# Designing a minibinder against an NlpC/P60 domain-containing protein

How can a small helical protein grip a surface that mixes nonpolar side chains with histidines and aspartates, many of them on loops? This site, on an NlpC/P60 domain-containing protein from an Actinomycetota bacterium, poses that problem: burying nonpolar atoms pays, but stripping water from unpaired polar groups costs. The structures and binding outcomes described here are all computed rather than measured.

Target sequence: MISLVVAGTPAMADSELGVGTEIGASWAPGRLILVSRSEPTMRPIGVSHSPAKAVKYLMELADAKAGGYLGHCLKLADDAYMPKGPRVGSALEQWHRAKDAGVAHPKDPDPPVGAQMFWDPGHYAGHIATYVGDGRAVTNMPDGSVKAIKWRSMNDWGPYLGWASPYYK

Starting 66-residue binder: QEFLKEFSPEEQLFVRYRVKYFYNKHVKGKGLTEEEFLEEFLKKLPGFNTPKVVKLIKYYIKEVKQ

Predicted structure:
């Protein structure tokens, strides 16, 4: 039996990255305490749609092969959430805002459904897609259509930055 | 470049930077022809294979090769 004593650490602020890998502290004799690091990983702020509703919105657009989002990947991701709070001017700004707010998960390959996922193709605007499950994310395509694609294929579009909880504050 | 007028600035940047990244990641230093580059690009990047987008990809392939 492994005893871990440390109860207080996971409530500190900073452990979102690598949350699944616990650093269990290791002082207490006698009892294994499996410290929960289940900070909610996905808590949208300033939105009108839940993640489920945002995903439904996006999947309906993808099923219809909707147009109108060419060059506007952030607008597509924003519209899925119907933000009550302010929108920013580019996908990279949205990524940076999420990082500053502590809700970004750099390079984490395991997004929850509804997460906003980000790439840096070498252009200041960046790229954003929304994770819809089963290894797929919805984004705008260069032919103008909205599609659900295997999200890892976008790693050939540019370096993957990570995912973030939608944040509009 | 007159045909670039068929494309919005957003379309141009969308394609330009994906071609540039793809060149640096998969093509640079491998001696591929432009046709081989295009073939590899379209194989790996879904949704780029419409005639309009392919014209733009070909333009930017020339740009990154010189």
């Amino acid at each position: 039996m492994i005893s871990l004593v440390v109860a207080g650490t996971p409530a500190m602020a900073d452990s979102e990255l690598g949350v699944g890998t616990e650093i269990g502290a290791s002082w207490a004799p006698g009892r294994l305490i499996l410290v929960s690091r289940s900070e909610p990983t996905m808590r949208p702020i300033g939105v009108s749609h839940s993640p489920a509703k945002a995903v439904k919105y996006l999947m309906e657009l993808a099923d219809a092969k909707a147009g109108g989002y060419l060059g506007h990947c952030l607008k597509l991701a924003d519209d899925a959430y119907m933000p009550k709070g302010p929108r920013v001017g580019s996908a990279l700004e949205q990524w940076h805002r999420a990082k500053d707010a502590g809700v970004a998960h750099p390079k984490d390959p395991d997004p929850p459904v509804g997460a906003q996922m980000f790439w840096d193709p070498g252009h200041y605007a960046g790229h954003i897609a929304t994770y819809v499950g089963d290894g797929r994310a919805v984004t705008n395509m260069p032919d103008g259509s909205v599609k659900a694609i295997k999200w890892r294929s976008m790693n050939d579009w540019g370096p993957y930055l990570g995912w973030a909880s939608p944040y509009y504050k | 470049q007159e045909f670039l007028k068929e494309f919005s600035p957003e379309e141009q940047l969308f394609v330009r930077y994906r071609v540039k990244y793809f060149y640096n990641k998969h093509v640079k230093g491998k001696g591929l022809t432009e046709e081989e580059f295009l073939e590899e690009f379209l194989k790996k990047l879904p949704g780029f294979n419409t005639p309009k987008v392919v014209k733009l990809i070909k333009y930017y392939i020339k740009e990154v090769k010189q």

The binder's second helix runs from target L70 and G71, past H123 and W157, to D156. A binder loop and the fourth helix add contacts around target P142 and W157. Each trial makes substitutions in the baseline, the best design so far.

## Trial 1: L13E, Y17A, R18I

Together, L13E, Y17A and R18I are computed to be favorable and become the baseline. All three lie in helix 2. E13 only grazes target H123, A17 gives up target G122, and I18 keeps target W157 but loses P121 and the hydrogen bond to H127. These thinner contacts do not explain the gain.

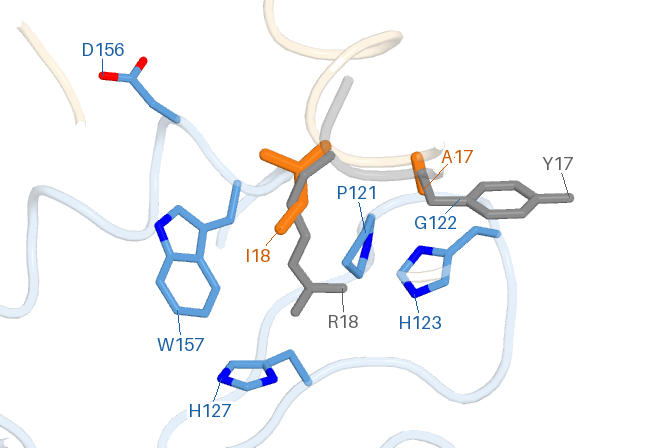
Y17A and R18I, with old side chains gray, new ones orange, and target residues including P121, H123 and W157 blue. These views use one predicted model apiece and draw its polar contacts as dashes; the discussion ignores those that don't recur across predictions.

## Trial 2: I18R

Reverting with I18R alone is expected to give a much weaker binder. Isoleucine rests against target W157, whereas the arginine variant cannot be placed reliably. In this background, a long, charged side chain may lack enough supporting packing.

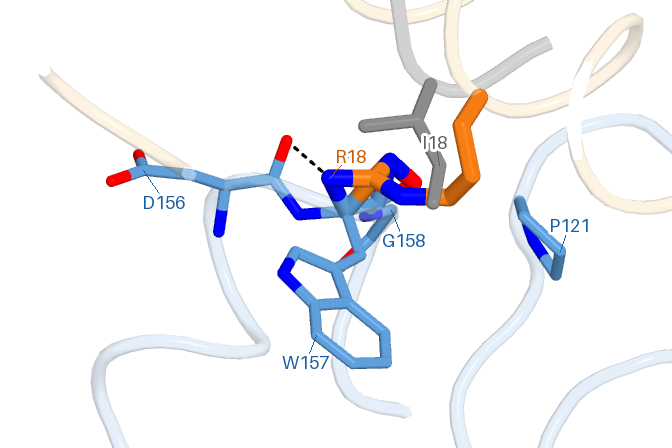
I18R beside target P121, D156 and W157.

## Trial 3: A17Y, I18R, V53I

With A17Y, I18R and V53I, the modelled interface deteriorates sharply. Two starting residues return, while helix 4 gains bulk where valine meets target P142 and D143. No dependable binding geometry emerges to show why this combination suffers.

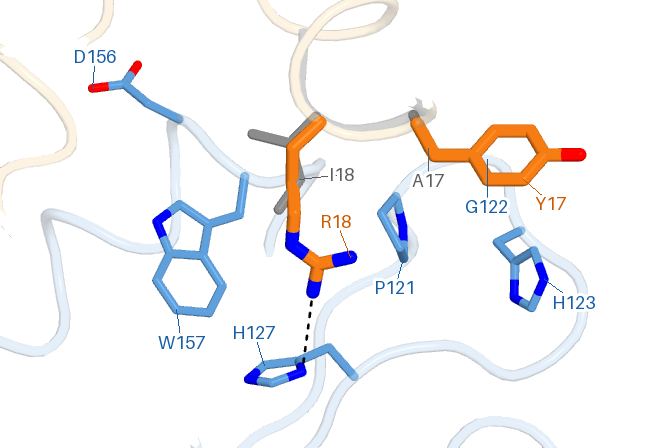
I18R and A17Y near target P121, H123, H127 and W157.

## Trial 4: E11Y, T50N, Y59F

The set E11Y, T50N and Y59F is computed to be unfavorable. In the baseline, E11 touches target L70, T50 touches target D143, and Y59 makes no lasting target contact. The variant's placement is uncertain, and no single substitution can be blamed.

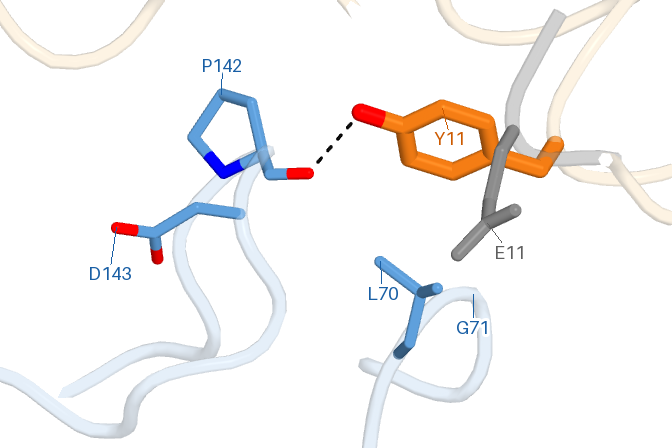
E11Y with target L70, G71, P142 and D143.

## Trial 5: E11I, H26Y, V53Y

Combining E11I, H26Y and V53Y yields what is expected to be a far weaker binder, with no settled pose. Tyrosine might disrupt the hydrogen bond from binder H26 to target D156, or crowd target P142 at position 53.

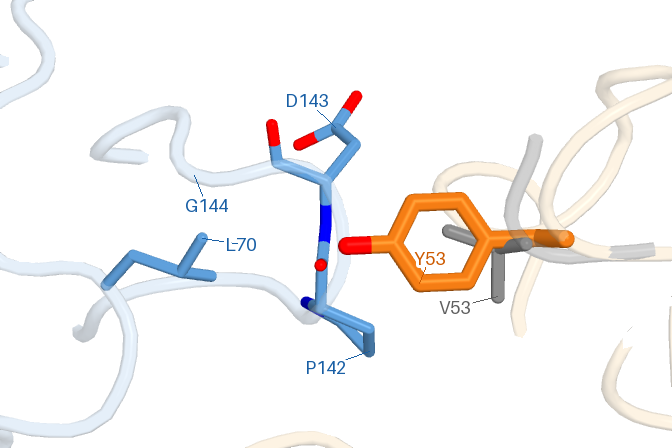
V53Y laid onto the baseline pose, near target P142 and D143.

## Trial 6: I18R, G47M, V53I

The modelled interface improves greatly with I18R, G47M and V53I, and all three are carried forward. Where the loop glycine only brushed target M141, methionine lies against both M141 and W157. R18 regains target P121 and its hydrogen bond to H127, while I53 keeps target P142 but leaves D143.

Arginine fared poorly in trials 2 and 3, so the added nonpolar surface of M47 plausibly makes the difference.

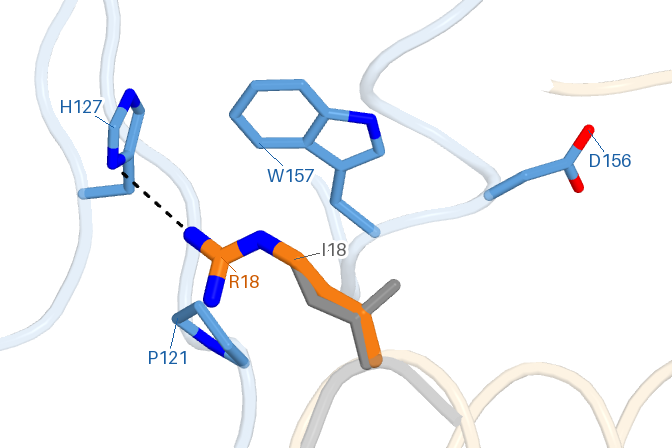
I18R among target P121, H127, D156 and W157.

## Trial 7: M47W

On its own, M47W is computed to be strongly unfavorable. Flexible methionine fits against target M141 and W157, but the tryptophan variant has no credible pose. A broad, rigid indole probably cannot fit the same space.

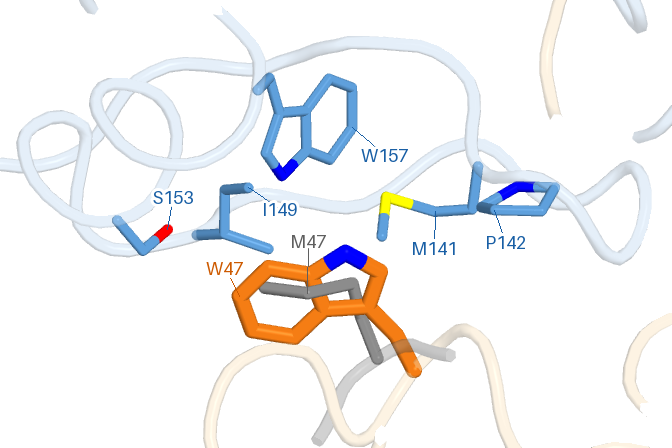
M47W beside target M141, I149 and W157.

## Trial 8: A17Y

A17Y is expected to make a stronger binder and joins the baseline. Alanine reaches only target H123, whereas tyrosine spans P121, G122 and H123, and binder E13 gains a hydrogen bond to H123. A flat ring likely suits this proline and glycine stretch.

This design differs from the trial 3 variant only by G47M, which isolates the methionine's large predicted contribution. That side chain now sits against target M141 and P142.

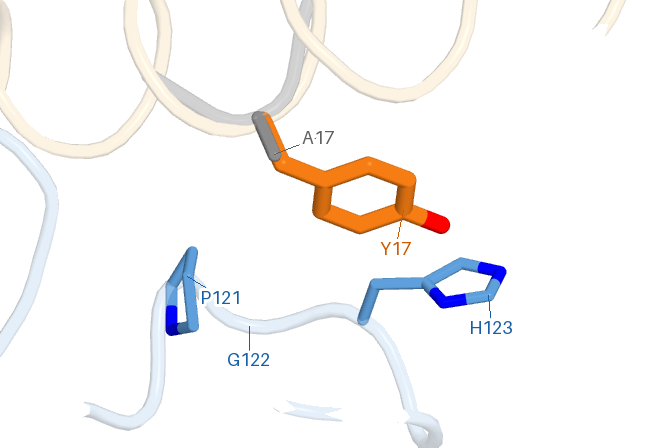
A17Y alongside target P121, G122 and H123.

## Trial 9: E10K, F14M, I53N

Under E10K, F14M and I53N, the modelled interface deteriorates severely. Baseline F14 bridges target L70, M141, P142 and W157, and I53 also covers P142. The variant cannot be positioned with confidence. Lost nonpolar packing is a likely cause, though the charge reversal beside target L70 and G71 may contribute.

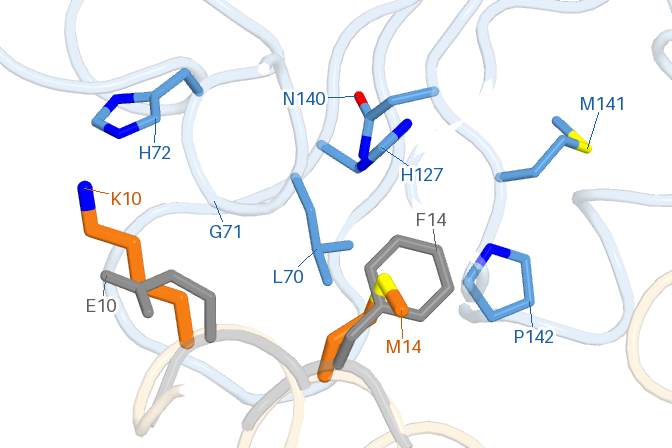
F14M and E10K superimposed on the baseline pose, near target L70, G71, M141 and P142.

## Trial 10: E10M, Y17T, M47W

A much weaker binder is expected from E10M, Y17T and M47W, and its orientation is unresolved. Threonine removes the ring lying along target P121 to H123. Because M47W was already damaging alone, however, little can be inferred about its companions.

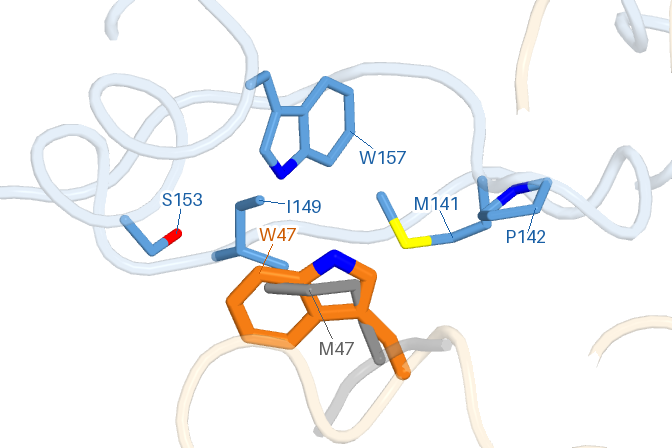
M47W with target M141, P142 and W157.

## Trial 11: F22M, F48L, I53V

F22M, F48L and I53V are computed to be highly unfavorable together. In the baseline, F22 skims target D156, F48 covers target P142 and W157, and I53 meets P142. The replacements remain hydrophobic yet give no trustworthy complex, suggesting that size and shape matter too.

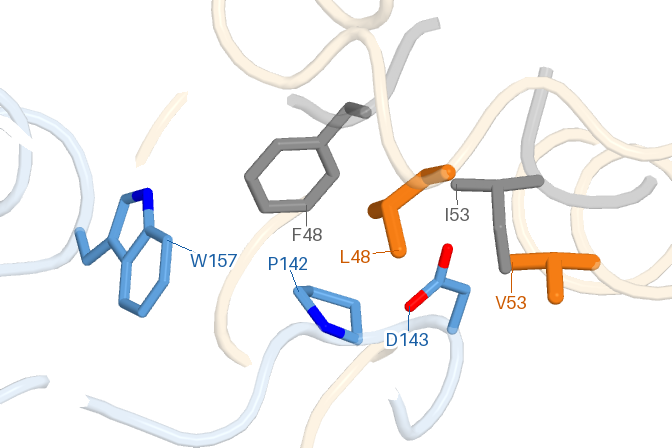
F48L and I53V near target P142, D143 and W157.

## Trial 12: F14V, Y17S, M47Q

The modelled interface deteriorates greatly after F14V, Y17S and M47Q, leaving no well-defined pose. Two contacting rings disappear, and glutamine brings a polar amide to the position facing target M141 and P142. Any of these could undermine the packing.

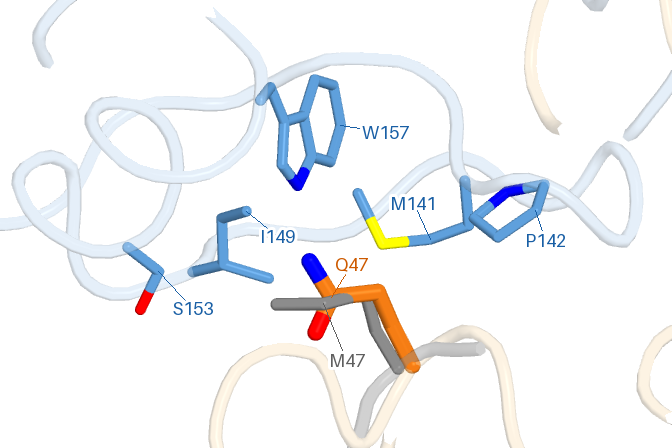
M47Q overlaid on the baseline pose, beside target M141, P142 and W157.

## Trial 13: F14V, Y21M, L45H

The variant carrying F14V, Y21M and L45H is expected to be a far weaker binder. All three original side chains touch target W157, with binder Y21 stretching across target D156 to P159. No reliable arrangement is found, perhaps because the tryptophan's cover is disturbed from several sides.

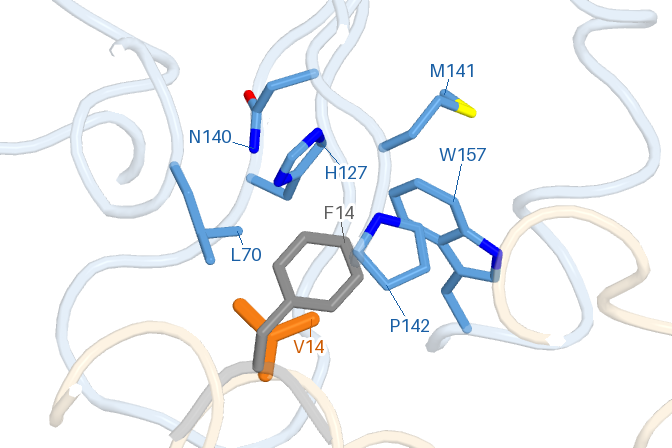
F14V placed on the baseline pose, among target L70, M141, P142 and W157.

## Trial 14: E13N, R18E, Y21S

As a group, E13N, R18E and Y21S are computed to be very unfavorable, and the pose is uncertain. They alter the hydrogen-bond partners of target H123 and H127 and remove a ring from beside W157. Glutamate at binder position 18 might also be repelled by target D156.

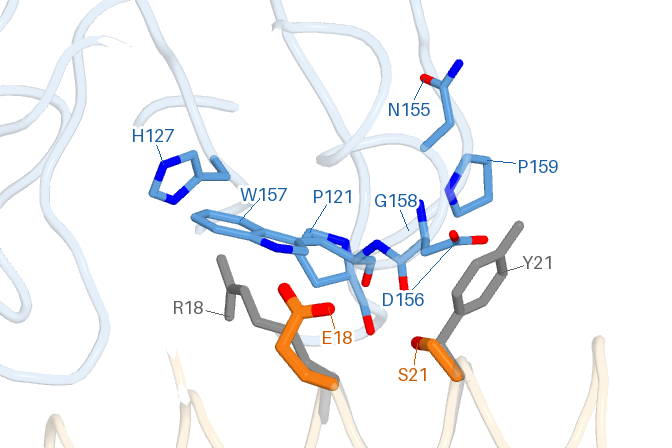
Y21S and R18E mapped onto the baseline pose, near target H127, D156, W157 and P159.

## Trial 15: F14Y, R18Y, L45K

With F14Y, R18Y and L45K, the modelled interface deteriorates steeply and no clear binding mode remains. Possible costs include burying a hydroxyl at position 14, losing arginine's hydrogen bond to target H127, and putting a charge where leucine covered target W157.

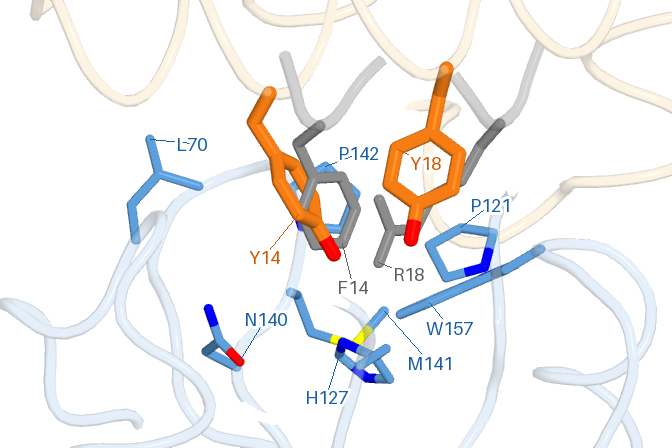
F14Y and R18Y with target P121, H127, P142 and W157.

## Trial 16: E13G, Y17A, R18E

E13G, Y17A and R18E are expected to produce a much weaker binder, one that lacks a convincing pose. The original residues together engage target P121 to H123, H127 and W157. Besides putting those contacts at risk, the set may loosen helix 2 by introducing glycine.

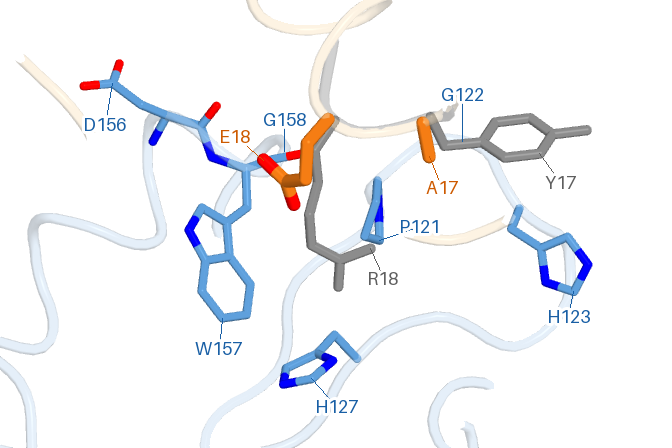
R18E and Y17A laid over the baseline pose, near target P121, H123 and H127.

## Trial 17: M47R

The single substitution M47R is computed to be strongly unfavorable. Methionine contacts target M141 and P142, while the arginine variant has no dependable placement. Both side chains are flexible, so arginine's charge or extra length probably conflicts with this nonpolar patch.

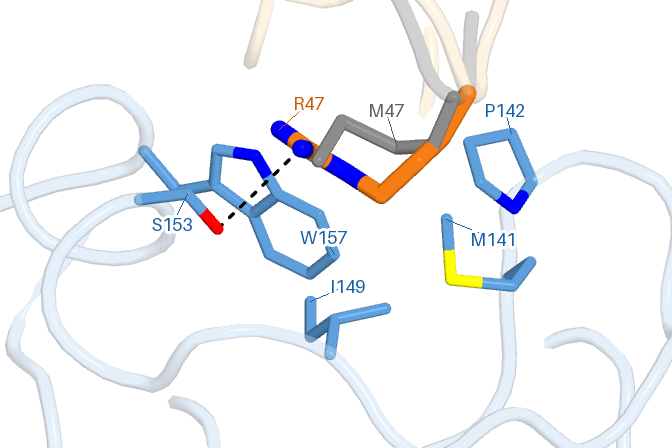
M47R beside target M141, P142, I149 and W157.

## The resulting design

The best design overall comes from trial 8: QEFLKEFSPEEQEFVRYRVKYFYNKHVKGKGLTEEEFLEEFLKKLPMFNTPKIVKLIKYYIKEVKQ

Its net substitutions are L13E, G47M and V53I, since positions 17 and 18 return to their starting residues. Its interface is predicted with confidence, and it is expected to be a much stronger binder than the starting design.

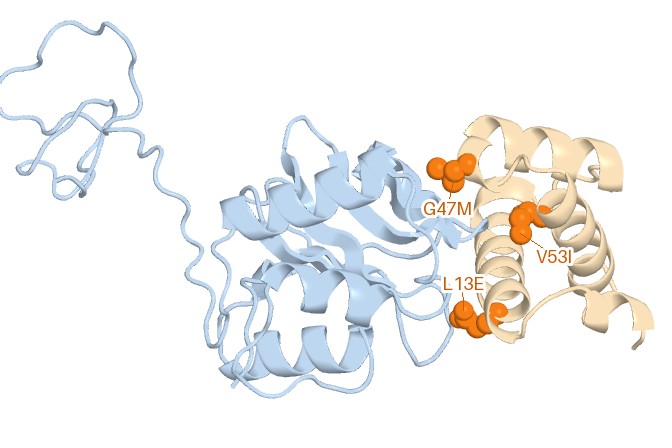
The whole final complex, with the target pale blue, the binder pale orange, and side chains that differ from the start as orange spheres.

## What this target wants from a binder

The predictions favor closely fitted nonpolar cover over target M141, P142 and W157. The clearest evidence is for methionine at binder position 47, which outperforms glycine, tryptophan and arginine in otherwise identical designs. Binder F14, Y21, L45, F48 and I53 complete that cover, although their support comes only from contacts and grouped substitutions.

With M47 present, tyrosine is favored over alanine at position 17, along target P121 to H123. Position 18 depends on context: isoleucine does better in the G47 background, while arginine bonds to target H127 in the best design. Other modelled polar contacts link binder E13 to target H123, and binder K25 and H26 to target D156, with K25 forming a salt bridge.

The predictions argue against a bulky ring or a positive charge at position 47 and, more tentatively, against shrinking the interface aromatics, making the hydrophobic positions polar, or placing an acid at position 18.